The target is signal peptidase I from Chloroflexota, possibly a single domain of it.

Target sequence: MLKNLFNQKINIIEKSMEPSLLNGSSIIMRKIIFFYKPKRFDIVHFKNNKKNLIKRVVGLSNETIQVRKGILIINGKRISENYISRNHIFDFPEIVIGKGELFVMGDSRKISIDSRKFGPVKTKNILSFYRF

Starting nanobody (VHH), numbered sequentially along the chain: QVQLQESGGGLVQTGGSLRLSCKASGRTFSRYTMAWSRQAPGKQREFVASIPPNGDLAYYSGSVKGRFTVSRDNAKETVYLQMNDLKPEDSAVYYCAAARGSSFLGNLKKYDYWGRGTQVTVSS

All structures and binding effects here are computed, and only experiments could confirm them.

## Candidate 1: L57I and G106V

Together, L57I in CDR2 and G106V in CDR3 are predicted to be strongly deleterious. Binder L57 normally lies against target I28, M29, R30 and Y130, while G106 makes a backbone hydrogen bond with target S20. The variant has no reliable placement. Either new β-branched side chain might fit poorly, but their effects cannot be separated.

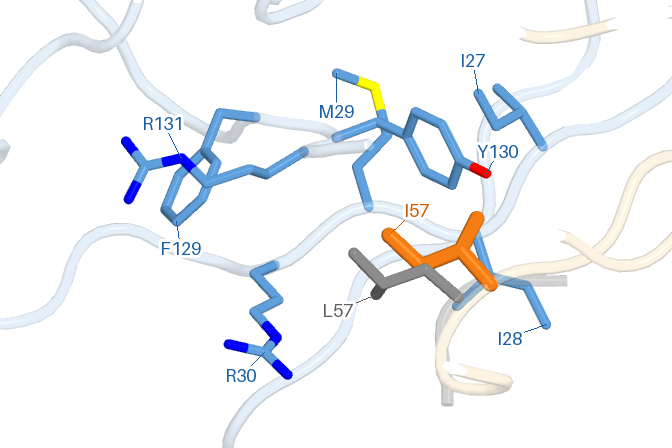
L57I near target I28, M29, R30 and Y130, with the old side chain gray, the new one orange and target residues blue. These views use one predicted model apiece and draw its polar contacts as dashes; the discussion ignores those that don't recur across predictions.

## Candidate 2: S103N

S103N in CDR3 is predicted to be neutral. Asparagine keeps serine's backbone hydrogen bond to target R56 and its contact with Y83. It loses a second bond to R56 but reaches target F132, perhaps an even trade. The starting design remains the running best.

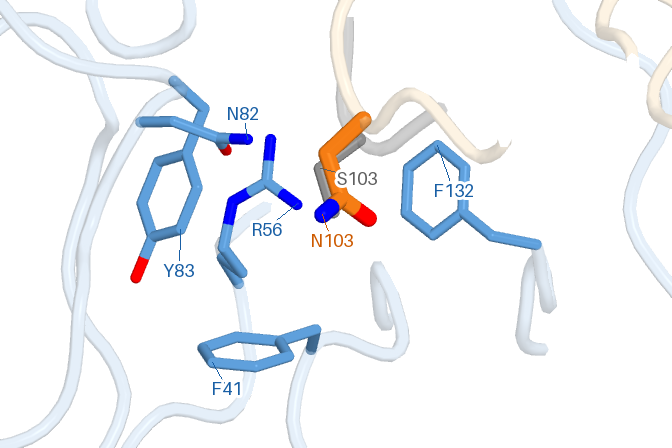
S103N among target R56, Y83 and F132.

## Candidate 3: Y59R

With Y59R in CDR2, the modelled interface deteriorates sharply. The tyrosine rests against target L21, S25, S26 and I27, and hydrogen-bonds to S25 and the L22 backbone. Arginine yields no dependable pose, plausibly because a flexible, charged chain replaces a ring beside nonpolar residues.

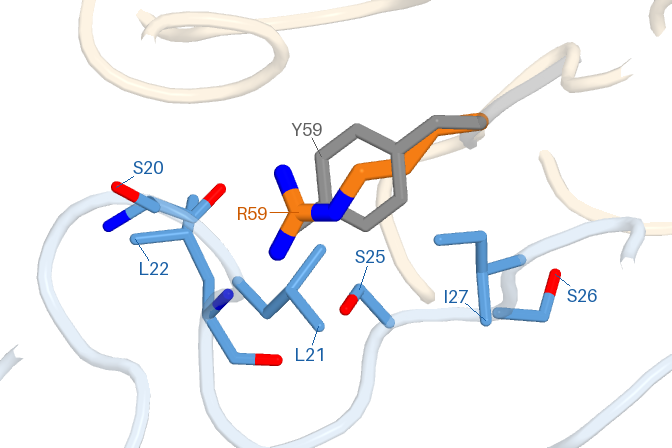
Y59R, overlaid on the earlier pose, near target L21, L22, S25 and I27.

## Candidate 4: D56G and Y59R

Pairing D56G with Y59R in CDR2 makes the nanobody far less likely to bind, by the model. Glycine cannot form the aspartate's salt bridge with target R30, and again no pose is trustworthy. Y59R alone has a similar outcome, so this says little about D56G.

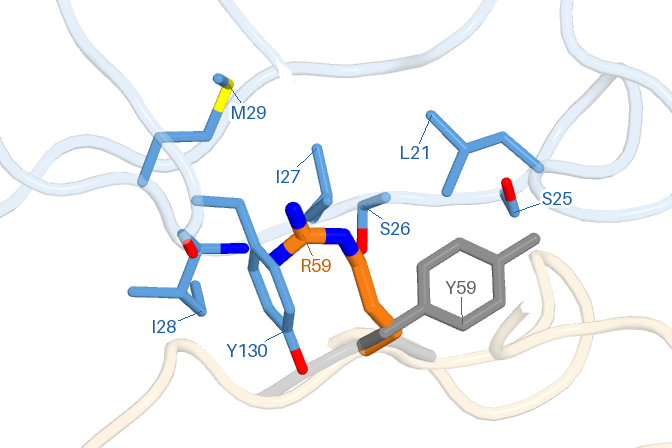
Y59R, overlaid on the earlier pose, beside target L21, S25, I27 and Y130.

## Candidate 5: Y59H

Y59H is predicted to stabilize the complex. Histidine retains contact with target L21, S25 and I27 and the hydrogen bond to S25, giving up S26 and the bond to L22. A smaller polar ring apparently serves here.

Elsewhere, binder D56 gains a backbone hydrogen bond to target N7, and L105 reaches target S20. Binder F47 leaves target L22, and L57 loses its I28 contact and its backbone bond to Y130. These mixed changes do not clearly explain the gain. Y59H joins the running best.

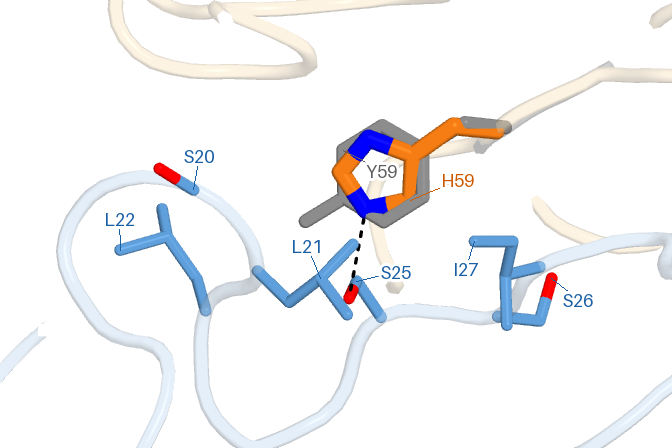
Y59H beside target L21, S25 and I27.

## Candidate 6: R31K and H59Y

R31K in CDR1, combined with the reversion H59Y, leaves the modelled interface about as good as the running best. Binder position 31 has no persistent target contact with either residue. Tyrosine recovers its former contacts and binder L57 regains target I28, while D56 loses its bond to target N7. Histidine's advantage may therefore be modest, or R31K may compensate indirectly. Neither mutation is kept.

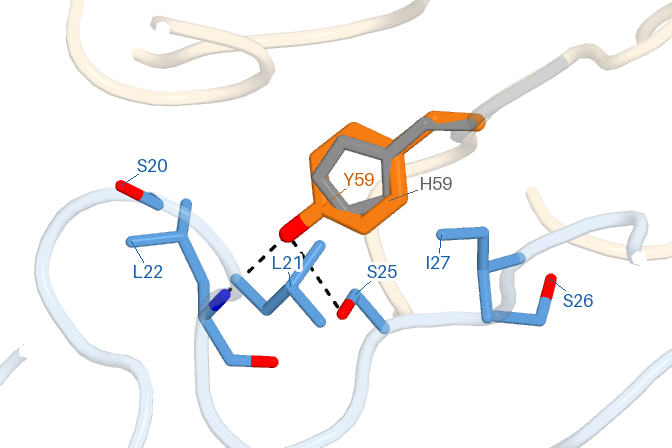
H59Y beside target L21, L22, S25 and S26.

## Candidate 7: P52N and S103N

The modelled interface improves with P52N in CDR2 and S103N in CDR3. Binder N52 keeps proline's contact with target Y130 and adds a hydrogen bond to the R131 backbone, which proline's side chain cannot make. N103 lies against target F41 and Y83, retaining only its backbone bond to R56.

The earlier neutral result for S103N points toward N52, but P52N is not tested alone, so the gain belongs to the pair. Both are carried forward alongside H59.

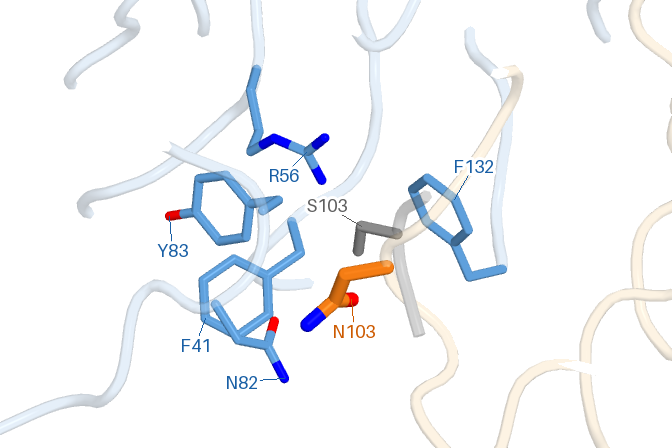
S103N among target F41, R56 and Y83.

## Candidate 8: N107R

N107R in CDR3 is predicted to destabilize the complex severely. Asparagine sits against target P19, whereas arginine finds no lasting partner. Binder N52 also loses target Y130, H59 loses I27, and K110 loses its hydrogen bond to the N82 backbone. Such widespread losses suggest that the longer side chain displaces the nanobody.

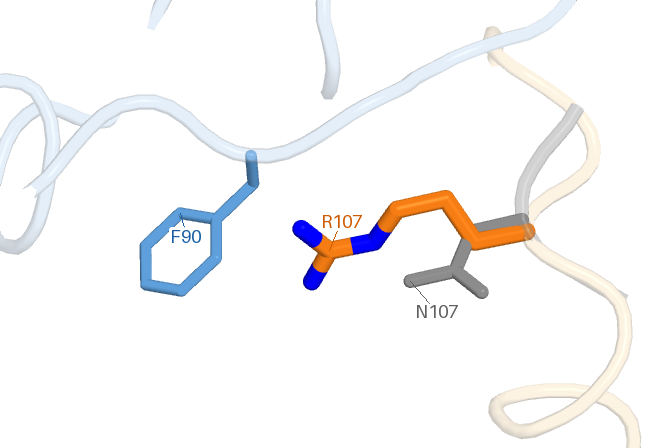
N107R, with the old binder overlaid on the new pose, shown with target F90.

## Candidate 9: D56V

By the model, D56V in CDR2 makes binding much less likely. Aspartate provides a salt bridge to target R30 and a backbone hydrogen bond to N7. Valine makes neither and only grazes N7, I28 and R30, while binder A58 loses side-chain contact with target I28. Losing the charge pair is a likely cause.

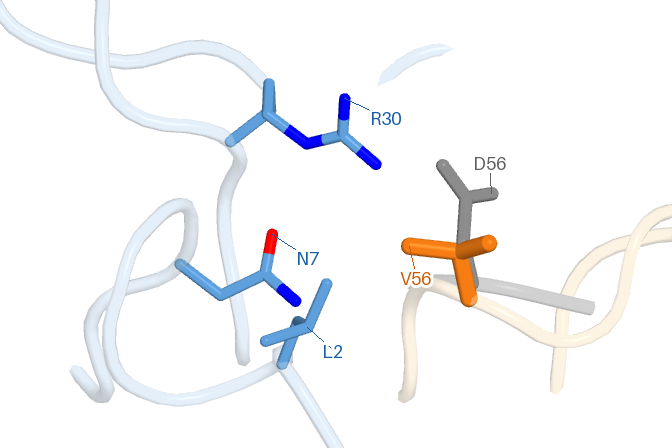
D56V near target N7 and R30.

## Candidate 10: G106L

The CDR3 mutation G106L is predicted to be highly deleterious. Glycine's backbone hydrogen-bonds with that of target S20, and with leucine the model cannot settle on a pose. This close approach probably leaves little room for a side chain, or needs a backbone shape that glycine adopts most easily.

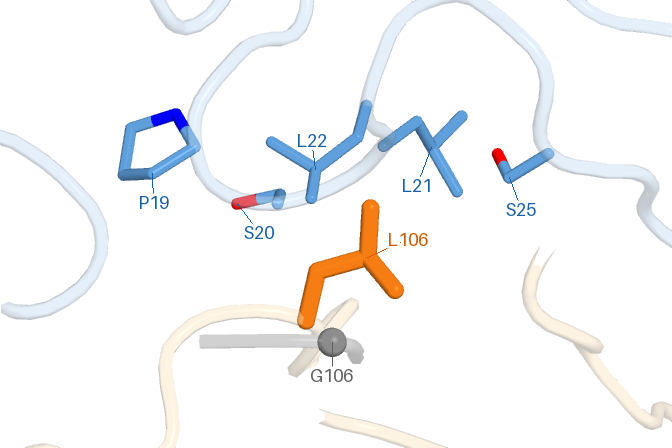
G106L, overlaid on the earlier pose, against target P19, S20 and L21.

## Candidate 11: N107W

N107W causes the modelled interface to deteriorate greatly. A bulky ring replaces the asparagine next to target P19, and no credible arrangement emerges. Since arginine also fares badly despite very different chemistry, size may be the shared problem.

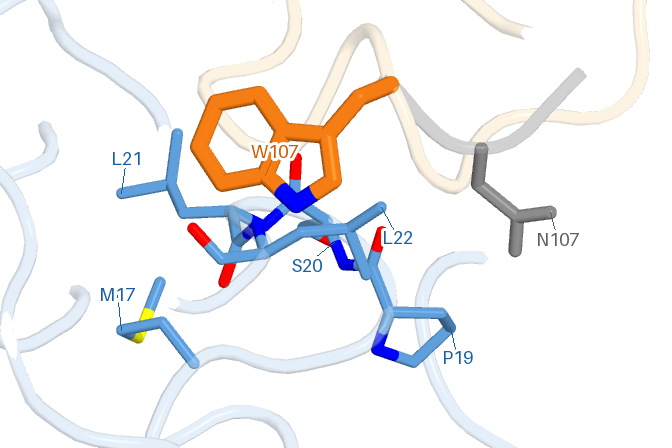
N107W, overlaid on the earlier pose, near target M17, P19 and S20.

## Candidate 12: S102V

S102V in CDR3 is predicted to be deleterious, though less so than the preceding mutation. Serine and valine both touch target F132, so the contacts do not explain the decline. An aromatic neighbour is evidently no guarantee that a more hydrophobic residue helps.

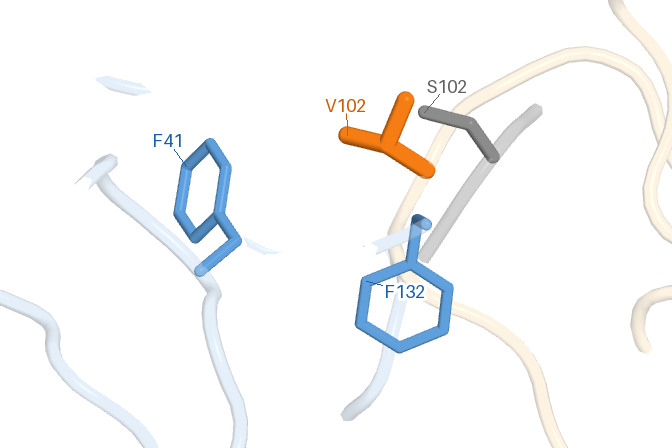
S102V near target F41 and F132.

## Candidate 13: L57P

A large destabilization of the complex is predicted for L57P in CDR2. Leucine spans target M29, R30 and Y130; proline reaches only Y130, adding a backbone hydrogen bond there. Binder P53 loses target F132, D56 loses N7, and A58 loses side-chain contact with I28.

New hydrogen bonds from binder H59 to target S26 and G62 to G24, and an N103 contact with target F132, do not compensate. Proline's short, rigid ring probably covers too little surface and reshapes CDR2.

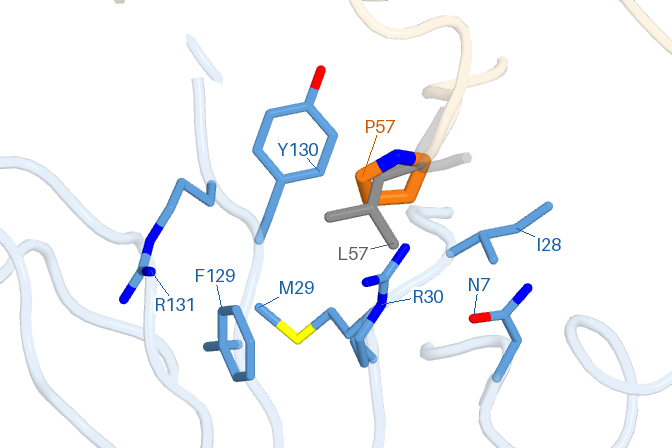
L57P beside target M29, R30 and Y130.

## Candidate 14: N52Q

N52Q in CDR2 leaves the design much less likely to bind, according to the model. Glutamine preserves the hydrogen bond to the target R131 backbone but loses Y130, which both asparagine and proline touch. Contact with target I28 also shifts from binder A58 to L57. The extra methylene may prevent the side chain from bonding and fitting closely at once.

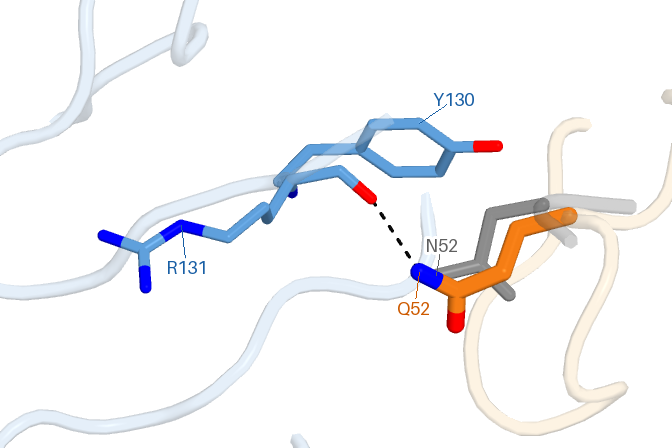
N52Q next to target Y130 and R131.

## Candidate 15: P53G and G106R

The modelled interface deteriorates drastically with P53G in CDR2 and G106R in CDR3. The first removes a ring that contacts target F132; the second adds a long side chain where the backbone meets target S20. No convincing pose results. G106R fits the pattern of other replacements there, but neither mutation is isolated.

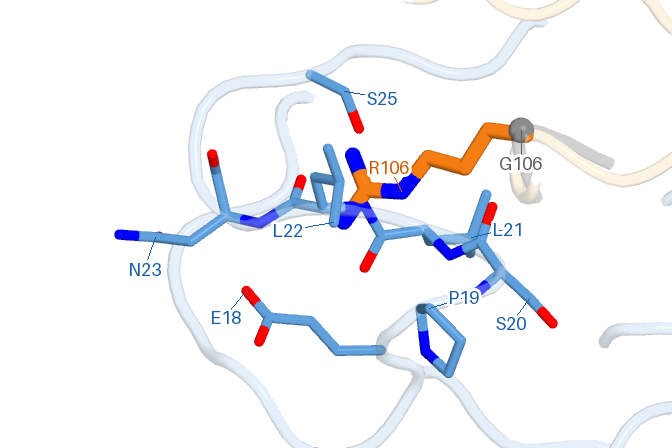
G106R, overlaid on the earlier pose, near target P19, S20 and L22.

## What the predictions favor

The best design overall is candidate 7, carrying P52N, Y59H and S103N. Its modelled interface is confident and greatly improved over the start.

Final sequence: QVQLQESGGGLVQTGGSLRLSCKASGRTFSRYTMAWSRQAPGKQREFVASINPNGDLAHYSGSVKGRFTVSRDNAKETVYLQMNDLKPEDSAVYYCAAARGSNFLGNLKKYDYWGRGTQVTVSS

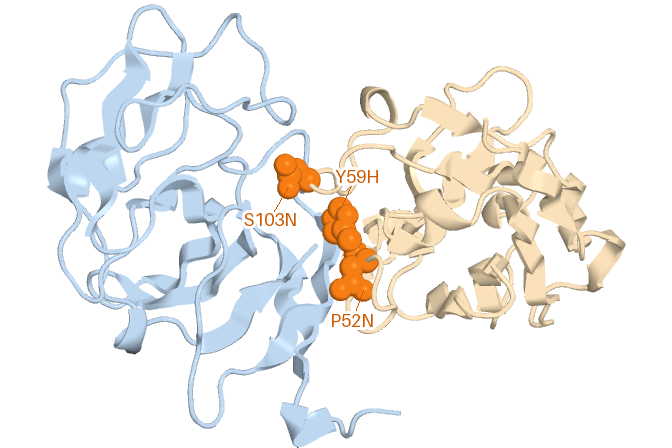
The final complex, with the target pale blue, the binder pale orange and side chains that differ from the start as orange spheres.

The predictions favor a CDR2 region running along the target strand, with binder A58 and Y60 making backbone bonds to target I28 and S26. Around this, they favor a compact amide at binder 52 for target Y130 and R131, aspartate at 56 for R30, and leucine at 57 across M29, R30 and Y130. Position 59 suits a polar ring, histidine or tyrosine, that meets target L21 and I27 and bonds to S25.

In CDR3, the model prefers serine to valine at 102 and accepts serine or asparagine at 103. Glycine at 106 and asparagine at 107 fit the target's P19–S20 loop. Binder F104 meets target N82 and Y83, L105 nestles among L21, I43, Y130 and F132, and K110 bonds to N82, though none of these three is varied.

The changes to avoid, by these predictions, are added bulk at binder 106 or 107, glutamine at 52, loss of the acid at 56, proline at 57 and arginine at 59.